Substitutions in a minibinder against YaeQ

The target is the YaeQ protein from Catenovulum sp. TS8: MARLLAFSINAKVGLVFTKGLSSVEEPDIWIRTLDEQTSLWIDVGEPSVDRIKKASRQAREVKVYSFNSKSDVWWEQGRSKFAMLKVSIFRFDLQSVKAFAALIERTMDVSITITGNSALIAADLGECEVVWEPLQVV

The starting design is a minibinder of 67 residues: NEEEDDFNPNVKRVHFRGDLEFDEEEGRFVFRSNMTVRARGQRRTMIVEMPLPKGYTEPEILELLAQ

Structure prediction before any mutation:
């Protein structure tokens, strides 16, 4: 569900999911221009420094939404190198992402109200709030 | 109160309504949805297609989505 959240936060014309789940060559989500340049590259998870560096060379704007239990270790190990790269990095509160994931059904009708770094989610099975923290913003 | 929020410049509203579908050409599940985005008095509708890993059953895909 973190991918749907990241998509919703950044939703605008041209934003699409890629086919490249766990792909070396593609992000999770991007916006591409008609001439096949990448204006926005979004990874959801904890990508390596090398992946972010490669993405920053190919895309005008790079964002990362970290959410896994390893997010703290990943950030601490990479933060000095990420600071040298043109990338914005955000971290979802894991427990709130899990609360959203518990609302999953094969048919979904979902409303999301985004204010600041918070999303209030209403679905058929219930409501929850997801929060995220900016770790680095360029 | 959704209508009032449409005019608040600090609020973005997203609504999506969709289903988990099996894409026989690709051999995998895809979440397919219409998504309506409302911000700063503007309304946009877009198609969302989120592909899911190959080789999983529907219950397994729902478990993956729940992680």
């Amino acid at each position: 569900m973190a991918r749907l959240l990241a998509f919703s936060i950044n939703a605008k014309v041209g934003l699409v999911f890629t086919k490249g789940l766990s792909s070396v060559e593609e992000p999770d989500i991007w916006i591409r221009t008609l001439d096949e340049q990448t204006s926005l590259w979004i990874d959801v998870g904890e990508p390596s420094v090398d992946r972010i560096k490669k993405a920053s060379r190919q895309a005008r704007e790079v964002k990362v939404y970290s959410f896994n239990s390893k997010s703290d270790v990943w950030w601490e190990q990479g933060r000095s190198k990420f600071a040298m790269l043109k990338v914005s990095i955000f971290r979802f509160d894991l427990q709130s992402v899990k609360a959203f994931a518990a609302l999953i059904e094969r048919t979904m009708d979902v409303s999301i109200t985004i204010t600041g770094n918070s999303a209030l989610i209403a679905a058929d099975l219930g409501e929850c709030e997801v929060v995220w923290e900016p770790l680095q913003v360029v | 109160n959704e209508e009032e929020d449409d005019f608040n410049p600090n609020v973005k509203r997203v609504h999506f309504r969709g289903d988990l579908e099996f894409d026989e050409e690709e051999g995998r599940f895809v979440f397919r949805s219409n998504m309506t985005v409302r911000a700063r008095g503007q309304r946009r509708t877009m198609i969302v297609e989120m592909p899911l890993p190959k080789g999983y059953t529907e219950p397994e895909i729902l478990e993956l989505l729940a992680q």

The binder's first strand, from Lys12 to Leu20, pairs through backbone hydrogen bonds with target residues Arg106 to Ile114. On its third strand, Met46, Val48 and Met50 cover a hydrophobic patch around target Leu4, Phe7 and Phe17. Its second helix brings Glu58 into a salt bridge with target Arg106 and sets Leu65 against target Met1 and Ile104.

All structures here, and every verdict on whether a substitution helps, harms or preserves binding, come from computation rather than measurement. Each design is built on and compared with the current lead, initially the starting sequence, and its substitutions carry forward only if it ranks higher.

1. H15Y with Q67M ranks about level with the starting design. On the binder's first strand, tyrosine keeps the contact of His15 with target Ser111 but gives up its hydrogen bond to target Asp109. The binder's last residue only grazes the target as either glutamine or methionine.

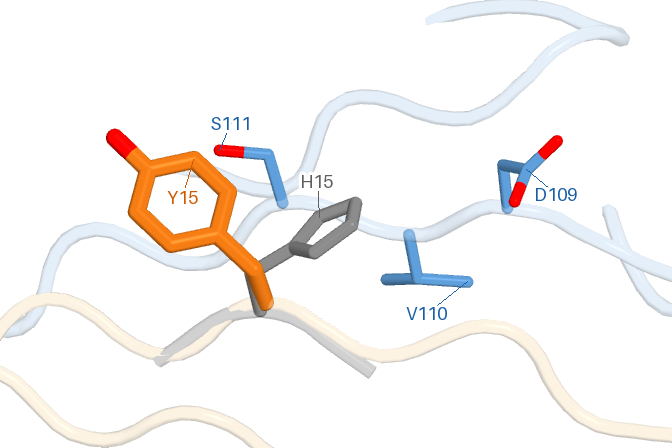
H15Y beside target Asp109, Val110 and Ser111, with the old side chain in gray, the new one in orange and target residues in blue. Here and below, any dashes link polar atoms that lie close in one sampled model; only those that persist from model to model count as bonds in the text.

2. R13G with G18H is predicted to diminish binding. Binder His18 keeps the backbone pairing with target Met108, leans against that residue and hydrogen bonds to the backbone of target Glu105. However, binder Lys12 loses its bonds to target Ile9 and Ala11. Histidine may crowd the paired strands, or the flexible glycine at position 13 may loosen them.

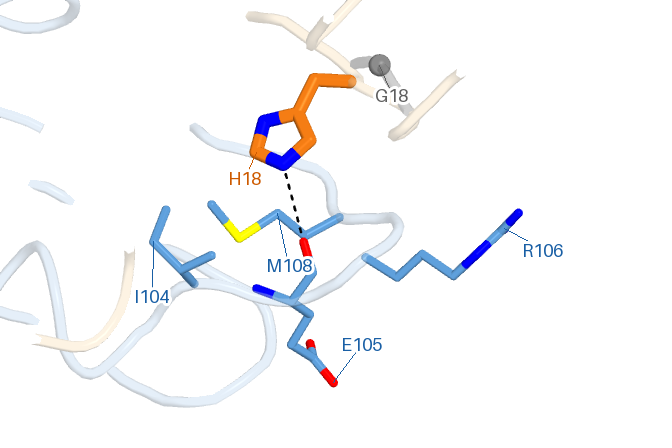
G18H with target Ile104, Glu105, Arg106 and Met108.

3. E2D with V11A leaves predicted affinity essentially unchanged. Position 2, in the binder's first helix, has no lasting contact with either acid in place. Binder Val11 merely skims target Thr113 to Thr115, so trimming it to alanine probably sacrifices little.

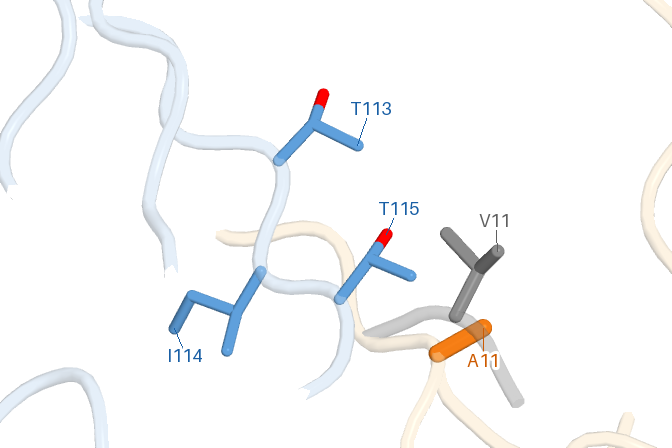
V11A near target Thr113, Ile114 and Thr115.

4. With E49K and L52I, predicted affinity falls. Binder position 49 stays at the fringe of target Phe17. In the following loop, isoleucine loses the light contacts of Leu52 with target Arg3 and Leu21, and the backbone of binder Pro51 lets go of that arginine. Branching nearer the backbone may shift the loop, though the charge reversal could also contribute.

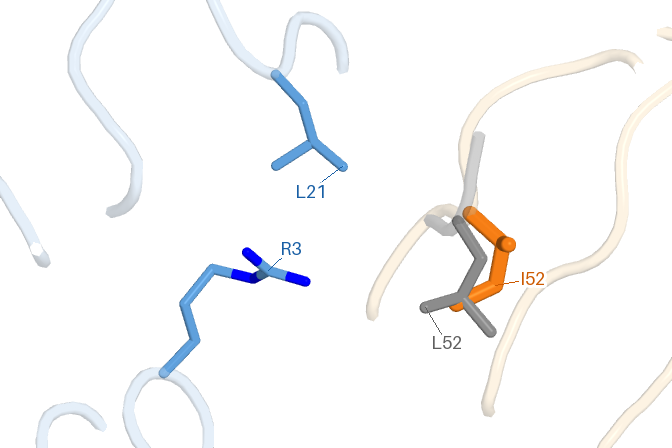
L52I near target Arg3 and Leu21.

5. D19S with L64I ranks higher and becomes the current lead. Binder Ser19 rests against target Thr107 as aspartate did, here without the hydrogen bond. In the second helix, Ile64 just reaches target Arg3, whereas leucine had no regular partner, and binder Gln67 gains backbone hydrogen bonds with target Met1 and Ala2. A better-seated helix end could explain the gain, but neither substitution is tested alone.

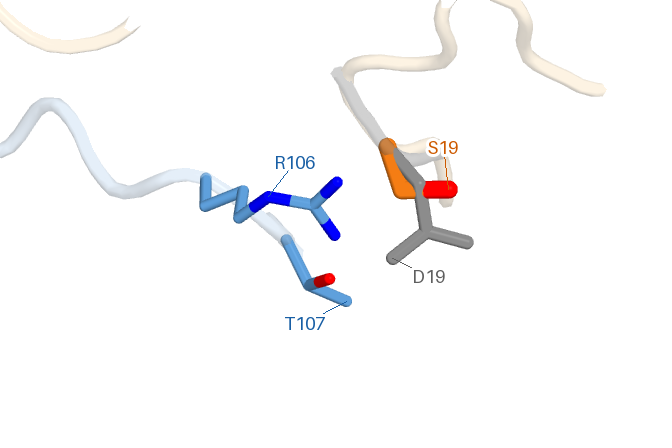
D19S beside target Arg106 and Thr107.

6. N8D with E25D makes no appreciable difference to the ranking. Both lie in binder loops with no sustained hold on the target before or after, which fits the result.

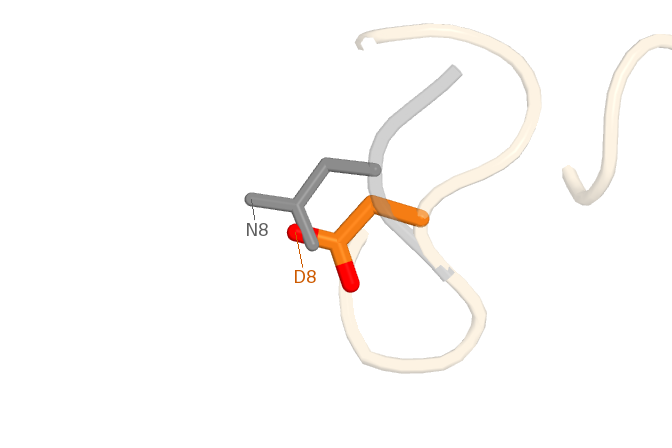
N8D, with no target residue near enough to draw.

7. R44P with L65Y is predicted to destabilize the complex greatly. Binder Tyr65 spreads across target Met1, Ile104 and Met108 and bonds to the backbone of target Glu105, but loses leucine's backbone hydrogen bond with Met1. Binder Pro44 sits more firmly against target Val13 than arginine did. Despite the added contacts, the ring at 65 may displace the helix, or proline, which lacks an amide hydrogen, may disrupt the third strand.

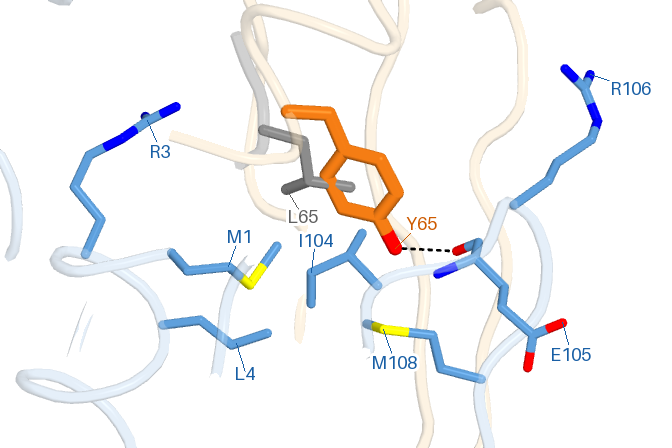
L65Y among target Met1, Leu4, Ile104, Glu105 and Met108.

8. F16M with P51T ranks alongside the current lead. Binder Met16 preserves the backbone pairing with target Val110 while losing phenylalanine's side-chain contact there, and binder Thr51 drops proline's contact with target Lys19. Neither lost contact appears essential.

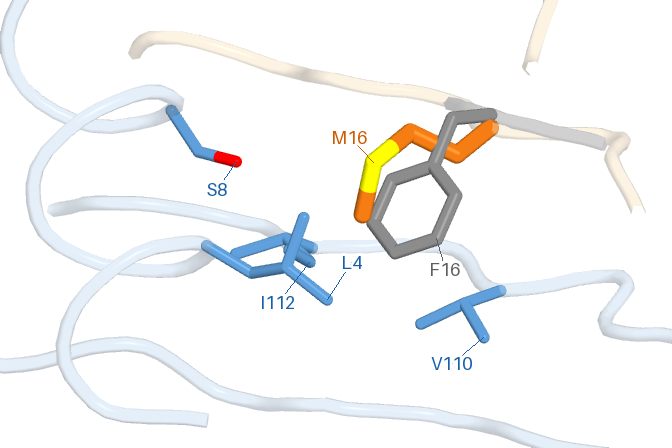
F16M with target Leu4, Ser8, Val110 and Ile112.

9. N8D with I61S is predicted to boost binding, and both carry forward into the current lead. Neither position engages the target before or after, so direct contacts do not explain the gain. Elsewhere, binder His15, Phe16 and Leu62 settle against target Asp109, Met108 and Ile104, respectively. Since N8D was part of a neutral pair in design 6, the smaller residue at 61 is the likelier cause, perhaps by letting the second helix adjust.

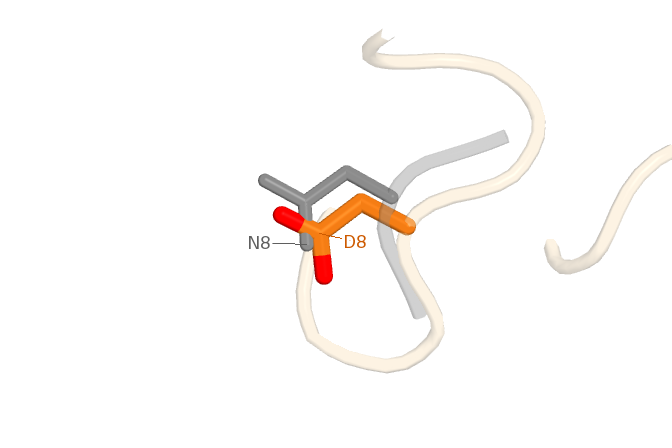
N8D in its binder loop, with no target residue within drawing range.

10. Predicted affinity holds steady with R17E and V48I. Binder position 17 trades a salt bridge with target Asp109 for a like-charge encounter, while binder Ile48 keeps valine's contact with target Phe7 but not Phe17. These contacts would suggest a penalty and do not explain its absence, though water may screen the charges.

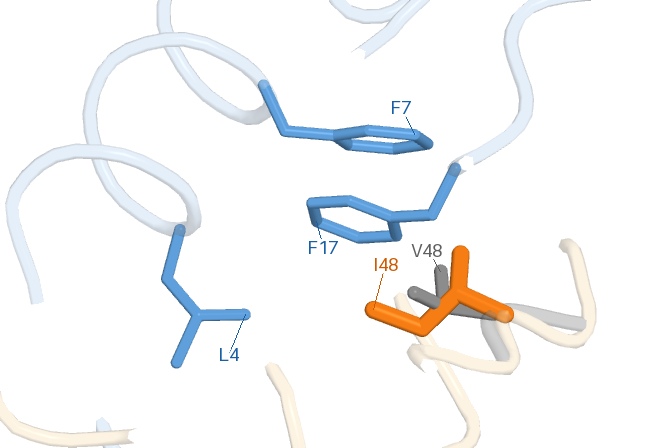
V48I beside target Leu4, Phe7 and Phe17.

11. L62W with A66T ranks lower. In the binder's second helix, Leu62 lies against target Ile104 and Glu105, whereas tryptophan meets target Lys98 instead. Binder Thr66 also reaches that lysine and adds a backbone bond with target Ala2. Giving up the nonpolar fit against Ile104 may be the cost, although threonine is also a poorer helix former than alanine.

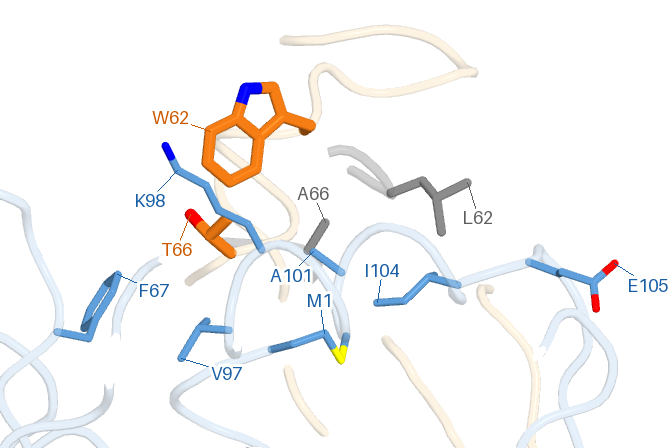
L62W and A66T near target Met1, Lys98, Ala101, Ile104 and Glu105.

12. With G18V and E49T, predicted affinity falls sharply. Binder Val18 retains the backbone pairing with target Met108 and presses a side chain against it, while binder His15 loses its hold on target Asp109. Binder position 49 still only brushes target Phe17. Together with design 2, this suggests that a side chain at 18 strains the strand pairing, although neither design isolates it.

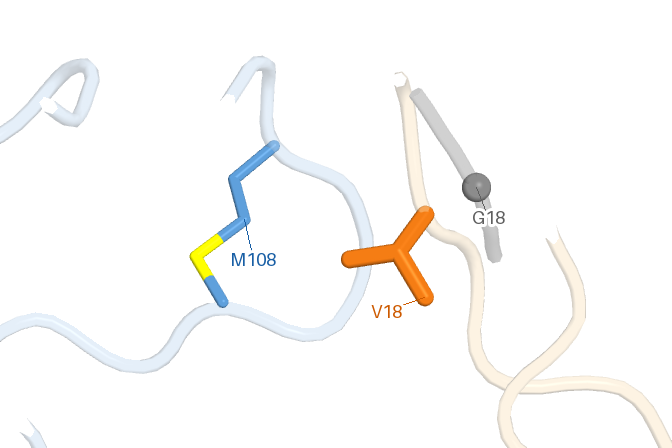
G18V against target Met108.

13. P53K with L65Q ranks far lower. Proline in the binder loop rests on target Leu21, which lysine hardly reaches. Binder Gln65 keeps the backbone bond with target Met1 but lies against that residue instead of target Leu4. A polar amide probably suits this nonpolar site poorly, and losing proline's rigidity may add to the damage.

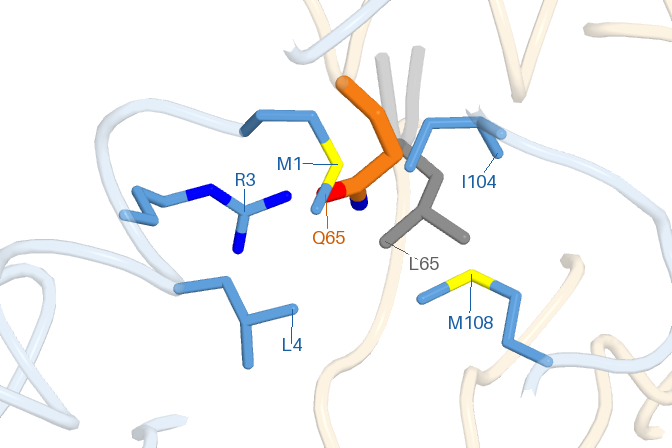
L65Q among target Met1, Arg3, Leu4, Ile104 and Met108.

14. F16L with A66M is predicted to preserve binding. Leucine at binder position 16 touches target Met108 and Val110 as phenylalanine does, so an aromatic ring seems unnecessary. Binder Met66 exchanges a backbone bond with target Met1 for contacts with target Ala101 and Ile104, possibly an even trade.

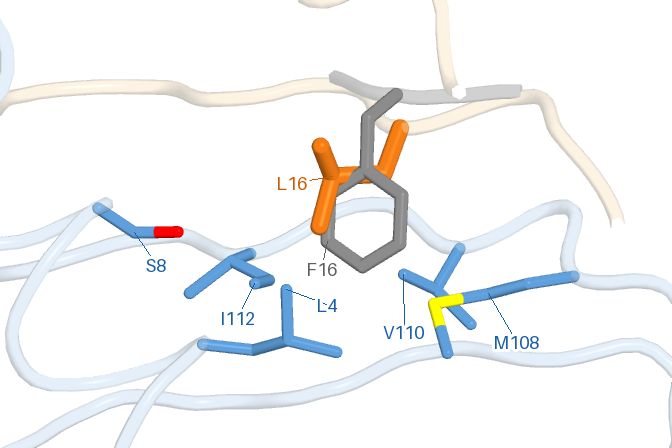
F16L with target Leu4, Ser8, Met108, Val110 and Ile112.

15. E49Q with I64F leaves the ranking much as it was. Binder Gln49 remains marginal to target Phe17. Binder Phe64 lies against target Arg3 and Leu21, replacing a backbone hydrogen bond to that arginine. The site appears to have room for a ring without rewarding it.

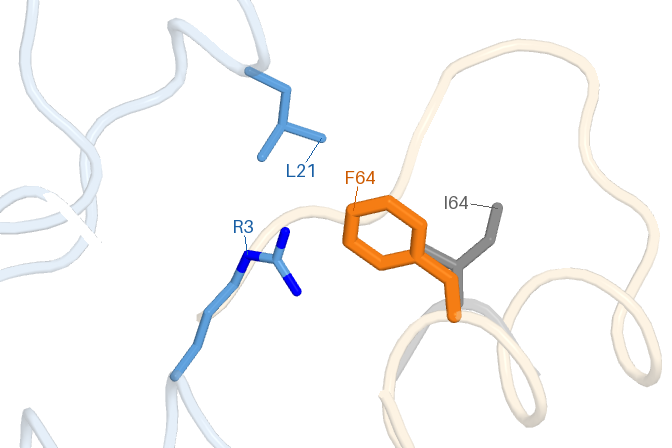
I64F beside target Arg3 and Leu21.

16. F16L with M46Q has little effect on the predicted stability of the complex. This time binder Leu16 keeps only its backbone pairing with target Val110. Binder Gln46 makes just glancing contact with target Phe7 and Lys12, where methionine sat closely, suggesting that this edge of the hydrophobic patch accepts a polar residue.

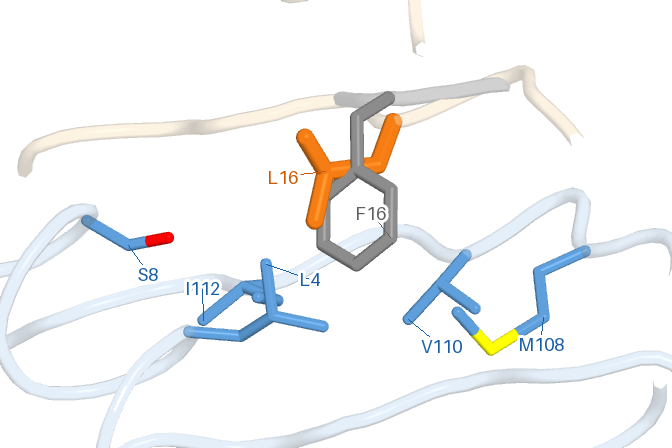
F16L near target Leu4, Met108, Val110 and Ile112.

17. S19D with E25D ranks about the same as the current lead. In this comparison, serine and aspartate at binder position 19 both touch and hydrogen bond to target Thr107, and binder position 25 stays out of the interface. Restoring aspartate at no evident cost points to L64I as the likelier source of the gain in design 5.

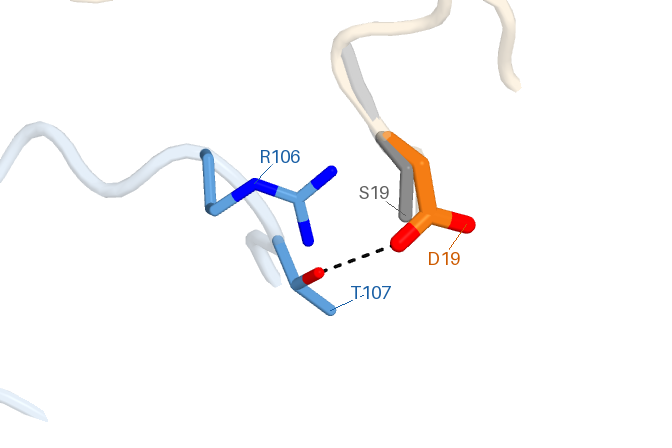
S19D beside target Arg106 and Thr107.

18. H15N with E58H is predicted to diminish binding severely. Binder Asn15 loses histidine's hydrogen bond to target Asp109 and most of its contact with target Ser111. Binder His58 abandons the salt bridge with target Arg106 and finds no replacement. Design 1 tolerated losing the Asp109 bond, which casts suspicion on the broken salt bridge, though the smaller side chain at 15 may matter too.

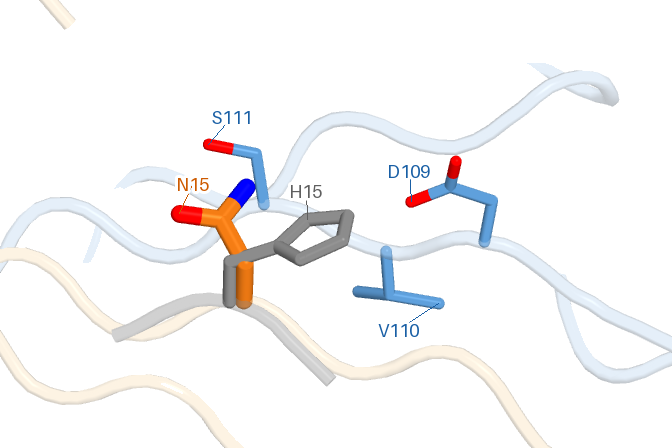
H15N with target Asp109, Val110 and Ser111.

19. With R28M and R44L, predicted affinity scarcely moves. On the binder's second strand, Met28 gives up only a faint contact with target Lys19. On the third, Leu44 settles against target Lys12 and Val13, where arginine just skirted the valine. Binder Met46 shifts from that lysine to target Leu15, so the contacts seem mainly to be redistributed.

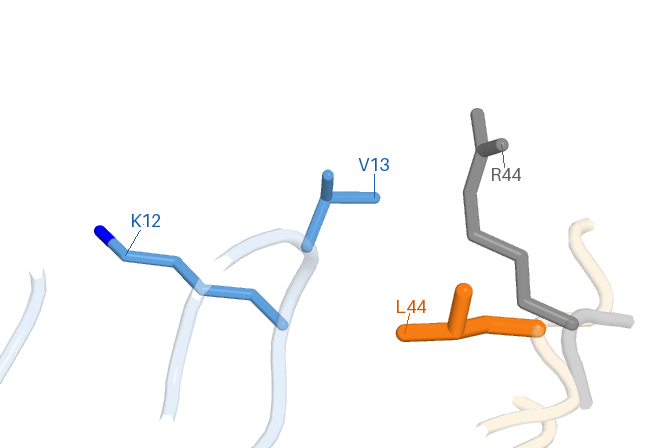
R44L beside target Lys12 and Val13.

The best overall is design 9, which carries N8D, D19S, I61S and L64I: NEEEDDFDPNVKRVHFRGSLEFDEEEGRFVFRSNMTVRARGQRRTMIVEMPLPKGYTEPESLEILAQ

It ranks far higher than the starting design, and its interface is predicted with confidence.

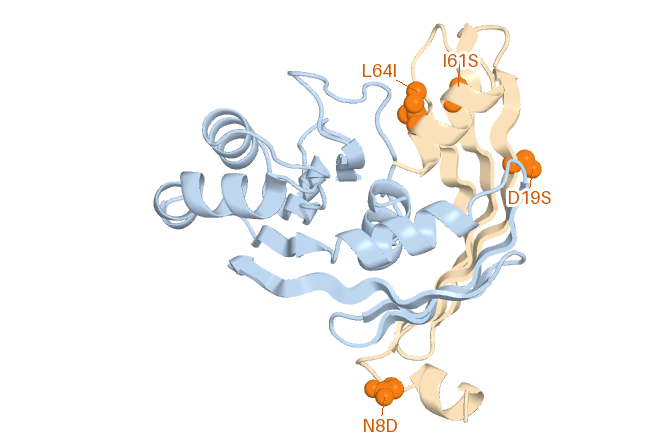
The final complex, with the target in pale blue, the binder in pale orange and the side chains that differ from the start as orange spheres.

Against this target, the predictions favor a binder whose residues 12 to 20 pair backbone to backbone with target Arg106 to Ile114, with glycine at 18 opposite target Met108. Nonpolar binder residues at 31, 35, 48 and 50 cover the patch formed by target Leu4, Phe7 and Phe17, though of these only 48 is varied. Some nearby binder positions are permissive: 15 accepts histidine or tyrosine, 16 phenylalanine, leucine or methionine, 17 either charge, and 19 serine or aspartate.

In the binder's second helix, the predictions favor glutamate at 58 facing target Arg106, and leucines at 62 and 65 against target Ile104 and Leu4. They also favor serine at 61 and isoleucine or phenylalanine at 64, which may help seat the helix. The preceding loop fares best with Leu52 and Pro53 near target Leu21.

Because the substitutions come in pairs, the warnings are inferences. The predictions argue against a side chain at binder position 18, proline at 44, losing the acid at 58, a bulky ring at 62 or 65, and a polar residue at 65, even where such a substitution adds contacts.